# A nanobody against a PilZ domain-containing protein

The target is a PilZ domain-containing protein from Alphaproteobacteria: MTTSSVKKGAEKIQSIREGLSYMRAHKRRTVVWPATFYVANFEFSSTLYDISLSGIRIKLPLPLANGTEASVKIRNKVQLKARVVWHAGEFLGLQFIDDADEVRDALGDMATGLY

The starting nanobody, numbered sequentially along its chain: QVQLVETGGGLVQPGGSLKLSCAASGSLSRFMLMGWYRQAPGKQRELVATMFSNGFTNSEDSVKGRFTISRDNAKNTVYLQMNSLKPEDTAVYYCNAHPRANLDVSYWGQGTQVTVSS

The predicted pose of the binder on its target:
Amino acid sequence: MTTSSVKKGAEKIQSIREGLSYMRAHKRRTVVWPATFYVANFEFSSTLYDISLSGIRIKLPLPLANGTEASVKIRNKVQLKARVVWHAGEFLGLQFIDDADEVRDALGDMATGLY
Amino acid sequence: QVQLVETGGGLVQPGGSLKLSCAASGSLSRFMLMGWYRQAPGKQRELVATMFSNGFTNSEDSVKGRFTISRDNAKNTVYLQMNSLKPEDTAVYYCNAHPRANLDVSYWGQGTQVTVSS
Repeated sequence: MTTSSVKKGAEKIQSIREGLSYMRAHKRRTVVWPATFYVANFEFSSTLYDISLSGIRIKLPLPLANGTEASVKIRNKVQLKARVVWHAGEFLGLQFIDDADEVRDALGDMATGLY
Repeated sequence: QVQLVETGGGLVQPGGSLKLSCAASGSLSRFMLMGWYRQAPGKQRELVATMFSNGFTNSEDSVKGRFTISRDNAKNTVYLQMNSLKPEDTAVYYCNAHPRANLDVSYWGQGTQVTVSS
């Protein structure tokens, strides 16, 4: 029988795997769009390089722990809440907190071709 | 150029504590972000904890509740209090800082060895 802390660890790993699988299931589109990243009451200019209904990859050399909550304003038009799901080199992978339908509605024309 | 010097590493038994120090050659106000990384033998360097200039902190799940990052601006020093140490915490610990003026630039210390062994 697993201990409570071991079971919580296994559930967290499973949740991370499910989140990453969810992100891979959505069609991604390569873009080069300006974005403003908000974290810890700071804002950072960045560049968005791919987008889907589940998340984005931005160029920002900011070392943040996975699970860090933030938000991103895309093309100075729409701001969406997100969480860090990976970082590597100069890039952050962010998962949107809202579901795909809410993201599609918020993105409007920017969501063309995303499913 | 900024110099970062880590001290406070050593050999400690499991369950023990250590406090690492990272002394900067100038004011900490020059940095947007400072933090600690570690590298165990045969592994890639990994983030442990960071602190923004306004005091907001982030840490990896594996050290949450056991490690606390803090600073003393008067001494230009950032600390890592490490409690409940485990053998898997054995690594070289590095201090890192990113200037406000250019986040692409970072400064690294030479590292301090922490060994957790019975």

All structures and effects on binding described here come from computation, not from laboratory measurement.

## CDR3 and its neighboring loops

What is the binding outcome of Ser53Leu, Ala101Lys and Asp104Arg in the nanobody? A predicted improvement, so this candidate becomes the parent for what follows. In CDR3, Asp104 only grazes target Pro61, whereas Arg104 lies against both Pro61 and Glu90. Position 53 still just brushes target Phe42, position 101 makes no lasting contact, and binder Asn58 gains a hydrogen bond to the backbone of target Ala65. A positive charge beside Glu90 plausibly helps, though no replacement is tested alone.

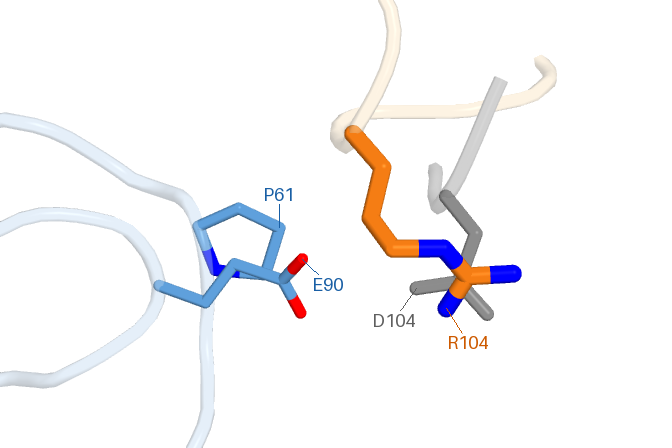
Asp104Arg beside target Pro61 and Glu90, with the old side chain gray, the new one orange and target residues blue. Each close-up shows one of several predicted models, with close polar atoms joined by dashes; some don't hold up in repeat predictions, and the text doesn't count them.

Suppose we introduce Leu33Gly and Leu53Asp: what happens? Predicted binding falls sharply, and the model finds no reliable placement for the nanobody. Leu33, in CDR1, rests on target Pro63, and glycine has no side chain to offer it. Aspartate also brings charge near target Phe42, so either change could be responsible.

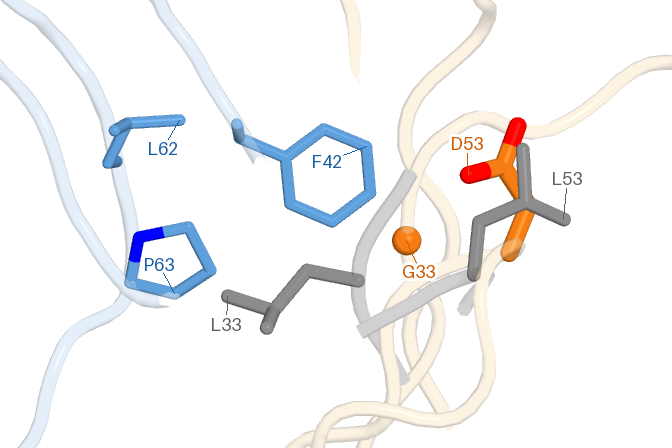
Leu33Gly and Leu53Asp near target Phe42, Leu62 and Pro63.

Do Phe56Asp and His98Ala bring stronger binding than the parent's? No, modelled binding weakens greatly. Asp56, in CDR2, still meets target Ala40, but Ala98, in CDR3, loses histidine's contact with target Pro63. Binder Phe52 leaves target Leu62 and Asn58 loses its bond to Ala65, while Leu103 gains target Pro61. Smaller side chains probably cover this nonpolar surface less well.

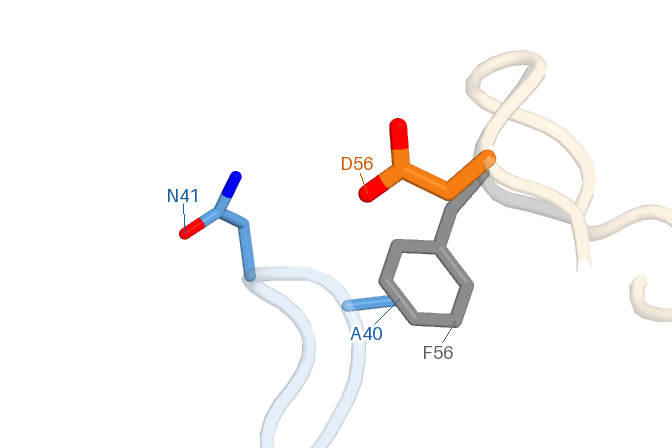
Phe56Asp near target Ala40 and Asn41, with the old binder laid onto the new pose.

Is it fair to say that Leu103Gly with Arg104Tyr outperforms the parent? No, it is predicted to do far worse, with no dependable binding arrangement. Glycine removes the leucine that leans on target Phe44, and tyrosine removes the positive charge beside target Glu90. Both losses could matter.

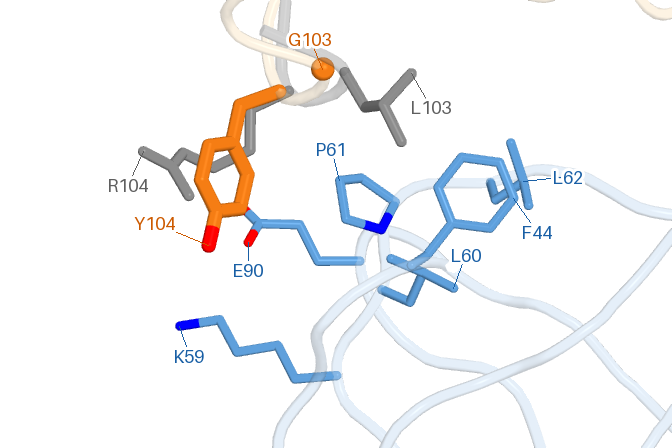
Leu103Gly and Arg104Tyr laid onto the parent's pose, near target Phe44, Lys59, Pro61 and Glu90.

## Around target Pro63 and Ala40

Do Leu33Phe, Asn54Tyr and Phe56Tyr compromise binding? Yes, severely in the prediction, which leaves the complex uncertain. In the parent, CDR2's Asn54 hydrogen-bonds to the backbone of target Ala40 and touches Phe42, while binder Phe56 covers Ala40 and Leu33 meets Pro63. All three replacements add bulk, which may crowd these contacts.

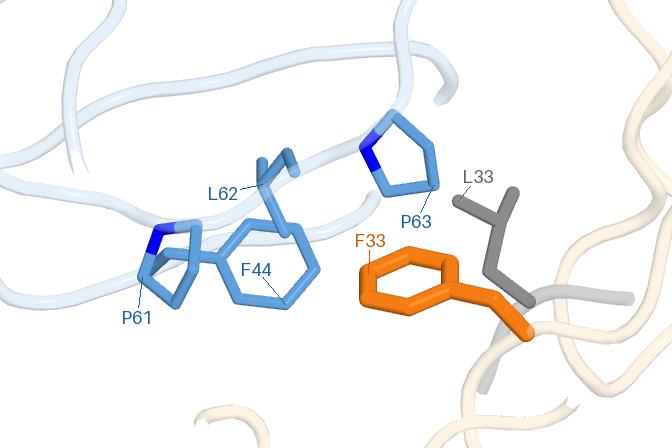
Leu33Phe among target Phe44, Pro61, Leu62 and Pro63.

Does the candidate with His98Lys and Ser106Gly show enhanced affinity? No, computed affinity is comparable, and the parent stays. Lys98 touches target Pro63 as histidine does, presumably through its long carbon chain. Position 106, also in CDR3, has no persistent target contact either way.

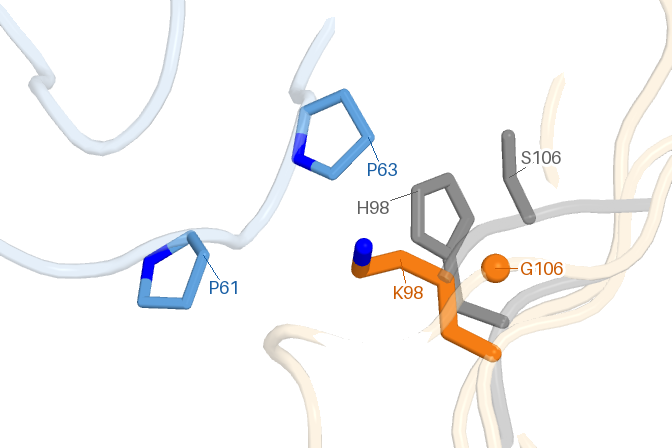
His98Lys and Ser106Gly, with target Pro61 and Pro63.

What comes of Leu33Val and Asn58Leu? No meaningful shift is predicted, so neither is kept. Val33 touches target Leu62 as well as Pro63. In CDR2, Leu58 trades asparagine's hydrogen bonds to target Ala65 and Thr68 for nonpolar contact with Leu64 and Thr68. Nearby contacts rearrange, and binder Thr50 gains a hydrogen bond to the Pro63 backbone. Gains and losses may cancel.

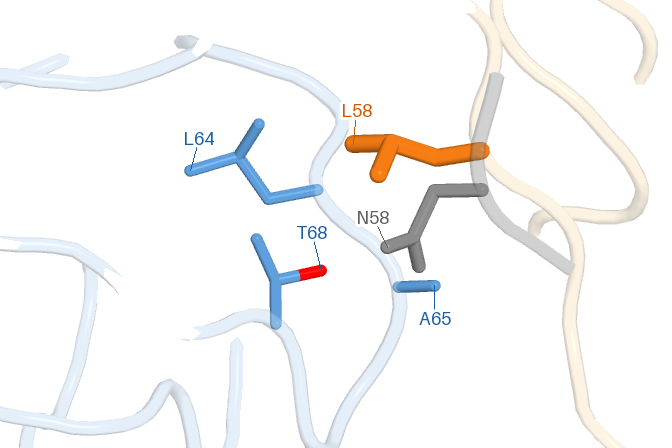
Asn58Leu beside target Leu64, Ala65 and Thr68.

If we introduce Leu53Lys and Asn54Ile, what happens? Expected binding drops steeply, and no convincing complex emerges. Leu53 has only a glancing contact with target Phe42 to lose. Suspicion falls more on isoleucine, whose side chain cannot make Asn54's hydrogen bond to target Ala40.

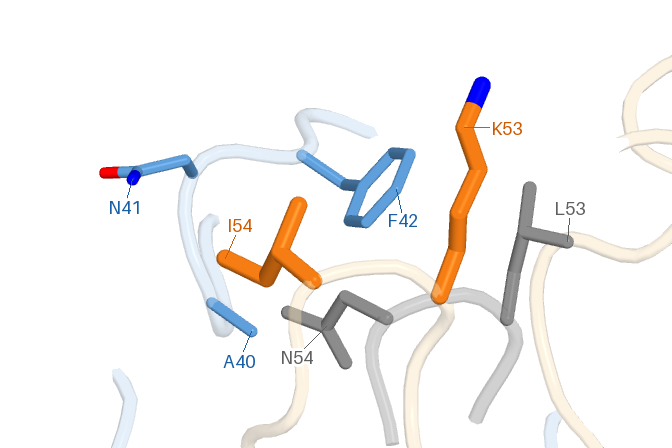
Leu53Lys and Asn54Ile near target Ala40, Asn41 and Phe42.

Do Leu33Arg and Asn54Lys strengthen binding? No, predicted binding is much weaker, and the nanobody's position is unresolved. Long, charged side chains replace the leucine on target Pro63 and the compact asparagine at target Ala40. Burying charge at either spot is probably costly.

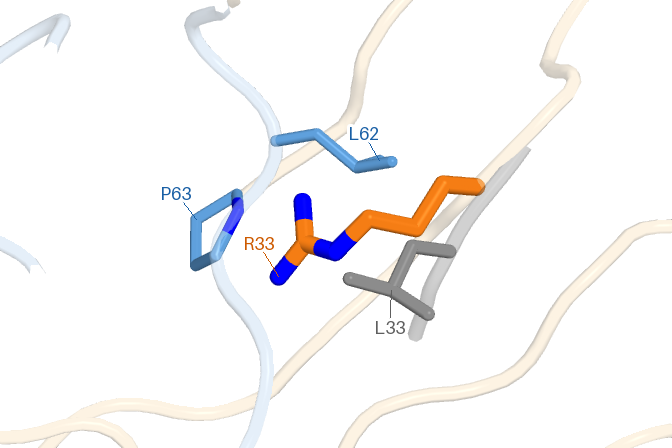
Leu33Arg beside target Leu62 and Pro63.

Would we say that Leu33Tyr, Asn54Gln and Leu103Glu together outperform the parent? No, they underperform badly in the model, which cannot settle on a complex. Glutamine keeps the amide but may be too long for the bond to target Ala40. Tyrosine adds bulk at target Pro63, and glutamate puts charge where leucine meets target Phe44. Their effects cannot be separated.

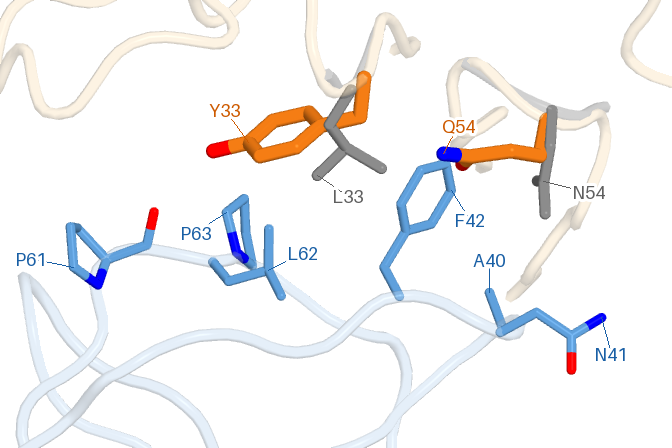
Leu33Tyr and Asn54Gln laid onto the parent's pose, near target Ala40, Phe42, Leu62 and Pro63.

## Around target Phe42 and Phe44

Do Thr50Asn, Phe52Arg and Asn58Ser compromise binding? Yes, the computed loss is large, with no trustworthy docking. Phe52, in CDR2, sits among target Val39, Ala40, Phe42, Phe44, Leu62 and Leu64, a greasy patch likely to resist arginine. Serine may also fall short of Asn58's partners, target Ala65 and Thr68, while Thr50 only skims target Pro63.

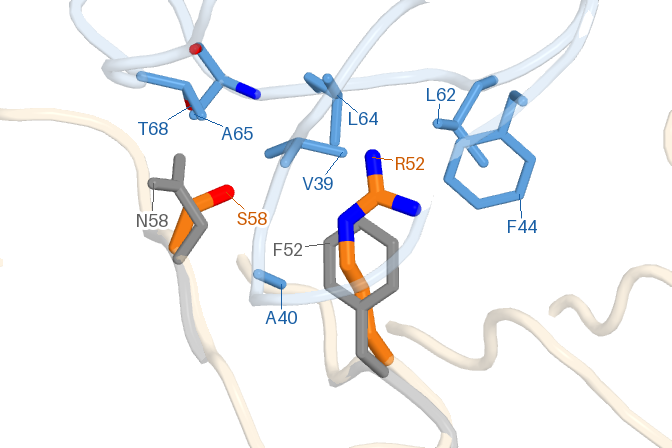
Phe52Arg and Asn58Ser laid onto the parent's pose, near target Val39, Phe44, Leu62, Leu64 and Thr68.

Does the candidate with Leu33Ile and Phe52Leu show enhanced affinity? Yes, predicted affinity improves, making this the new parent. Ile33 reaches target Leu62 as well as Pro63, while Leu52 keeps Phe42 but gives up much of phenylalanine's reach. Binder Phe56 gains target Thr68, and framework Glu60 hydrogen-bonds to the backbone of target Asn66, although Asn58 loses its bond to Ala65. The pair may let the surfaces settle together better, but neither earns the credit alone.

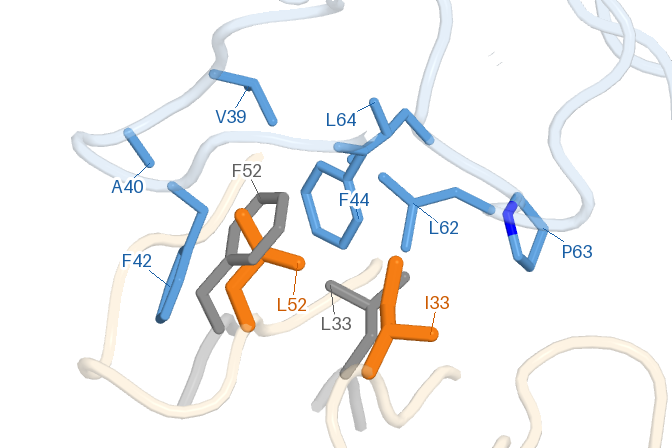
Leu33Ile and Phe52Leu among target Val39, Phe42, Phe44, Leu62, Pro63 and Leu64.

What is the outcome of Arg30Gln and Arg100Lys? A predicted improvement, and both are carried forward in the parent. Neither position 30 in CDR1 nor position 100 in CDR3 holds a stable target contact before or after, so the contacts do not explain the gain.

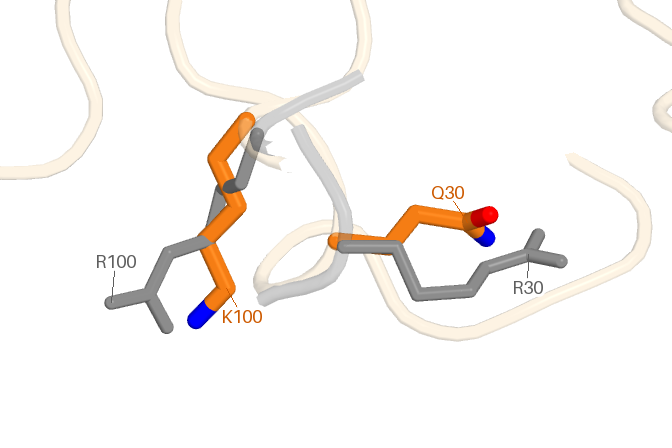
Arg30Gln and Arg100Lys, with no target residue close enough to draw.

Suppose we introduce Met32Phe, Asn58Leu and Arg104His: how does binding respond? It decreases sharply in the model, leaving the binding mode in doubt. Flexible Met32, in CDR1, fits against target Phe42 and Phe44, where a rigid ring may not. Histidine would likely forfeit the salt bridge that this parent's Arg104 makes with target Glu90. Leu58 cannot hydrogen-bond to target Thr68, though it was tolerated earlier alongside Val33.

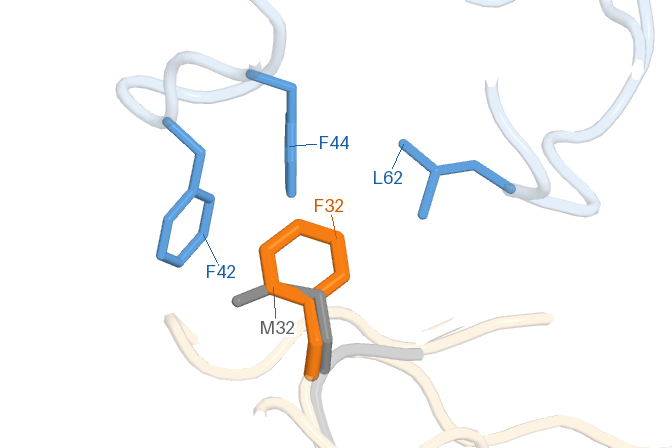
Met32Phe beside target Phe42, Phe44 and Leu62.

## The CDR2 and CDR3 flanks

Do Phe56Pro and Asn58Gln bring stronger binding? No, it is predicted to weaken greatly. Pro56 hardly reaches target Ala40 and leaves Thr68, which Gln58 touches without asparagine's hydrogen bond. Binder Asn54 also loses its hold on target Ala40 and Phe42, suggesting that CDR2 shifts. New contacts with target Val39 and the Pro61 backbone apparently fail to compensate.

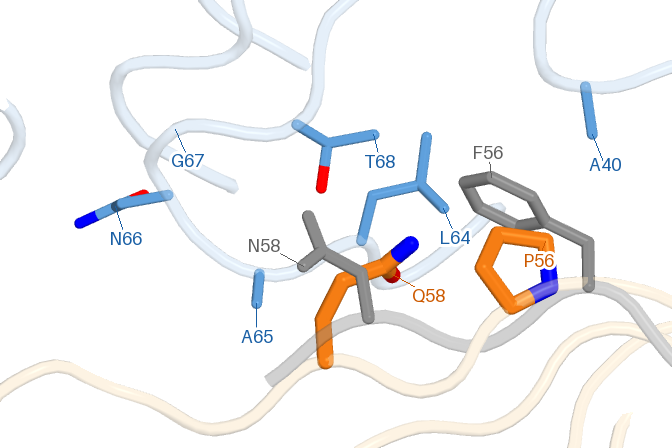
Phe56Pro and Asn58Gln near target Ala40, Ala65 and Thr68.

Is it fair to say that Ile33Leu with Arg104Tyr outperforms the parent? No, its modelled binding is weaker. Leu33 keeps target Leu62 and Pro63. Tyr104 lies against target Lys59, Pro61 and Glu90, removing arginine's like-charge encounter with Lys59 but also its salt bridge to Glu90. That bridge may be worth more, although binder Leu52 and Glu60 also lose contact with target Leu64 and Asn66, respectively.

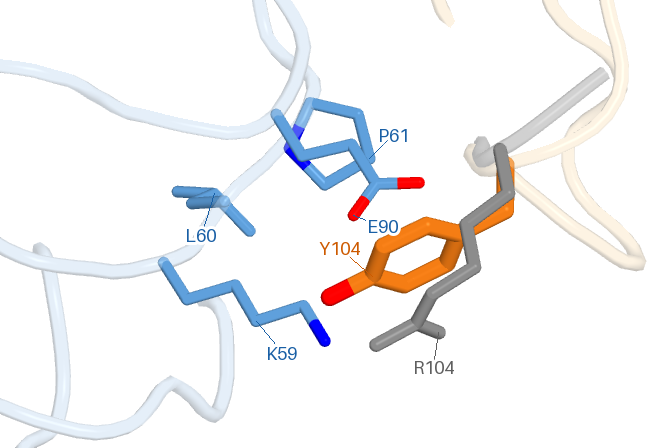
Arg104Tyr beside target Lys59, Pro61 and Glu90.

Do Leu53Gly and Leu103Arg compromise binding? Yes, heavily by prediction, with no credible fit to the target. Leu103 now rests against target Phe44 and Pro61, a nonpolar site that probably suits arginine poorly. Glycine at 53 gives up little contact with target Phe42 but could loosen CDR2.

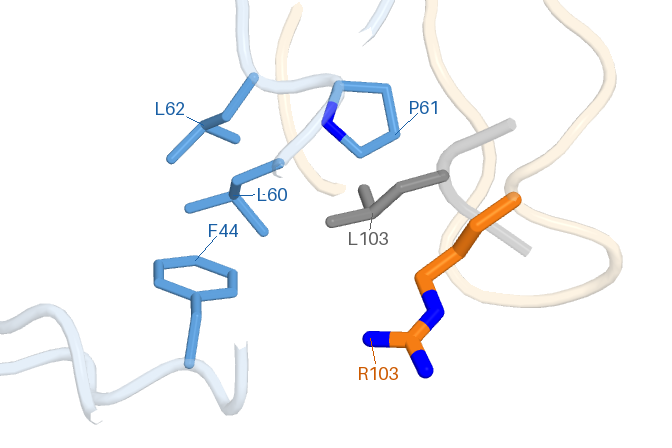
Leu103Arg laid onto the parent's pose, near target Phe44, Leu60, Pro61 and Leu62.

Does the candidate with Asn54Ile and Phe56Asn show enhanced affinity? No, predicted affinity is greatly diminished, and the placement is unreliable. Isoleucine lacks the amide that bonds to target Ala40, and asparagine lacks the broad ring that covers target Ala40 and Thr68.

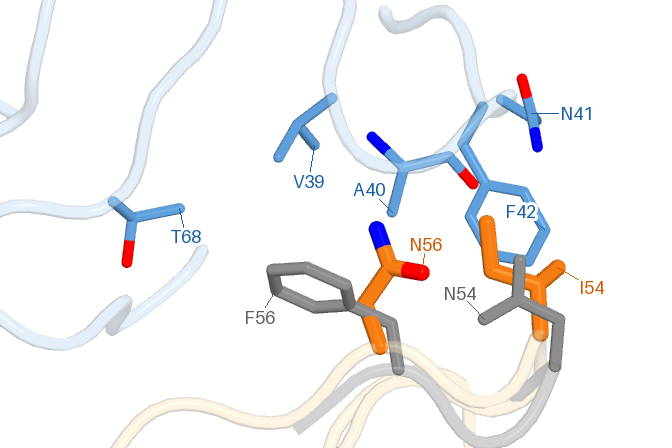
Asn54Ile and Phe56Asn laid onto the parent's pose, near target Ala40, Phe42 and Thr68.

## The interface as a whole

The best design carries Arg30Gln, Leu33Ile, Phe52Leu, Ser53Leu, Arg100Lys, Ala101Lys and Asp104Arg. It is predicted to bind far better than the start, with a confidently modelled interface.

Its sequence: QVQLVETGGGLVQPGGSLKLSCAASGSLSQFMIMGWYRQAPGKQRELVATMLLNGFTNSEDSVKGRFTISRDNAKNTVYLQMNSLKPEDTAVYYCNAHPKKNLRVSYWGQGTQVTVSS

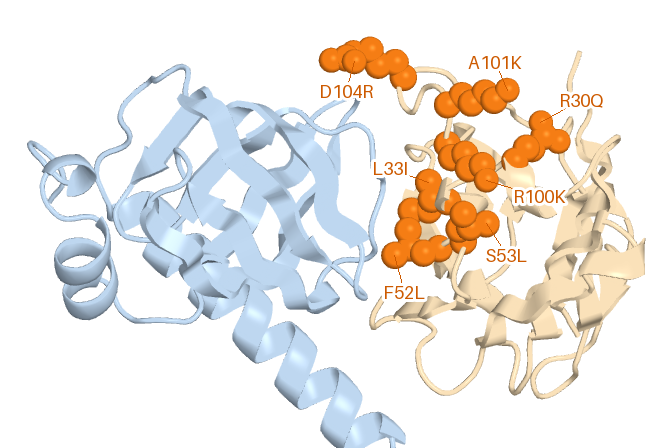
The final complex, with the target pale blue, the binder pale orange and side chains that differ from the start as orange spheres.

So what does this target want? The predictions favor medium-sized nonpolar side chains over its hydrophobic patch: binder Met32 on target Phe42 and Phe44, Ile33 on Leu62 and Pro63, Leu52 on Phe42 and Leu64, and Leu103 on Phe44 and Pro61. Binder Phe56 covers target Ala40 and Thr68, and framework Leu47 meets Leu64, Ala65 and His87.

Around that patch, they favor well-placed polar partners: binder Asn54 for the Ala40 backbone, Asn58 for Thr68, Glu60 for the Asn66 backbone and Arg104 for Glu90. Position 58 shows some latitude, and histidine or lysine at 98 can serve target Pro63.

They disfavor glycine or charge at binder positions 33 and 103, aromatic rings at 32 and 33, arginine at 52, and replacing Asn54 or Phe56. Because every candidate combines replacements, these cautions are inferences from patterns rather than verdicts on single residues.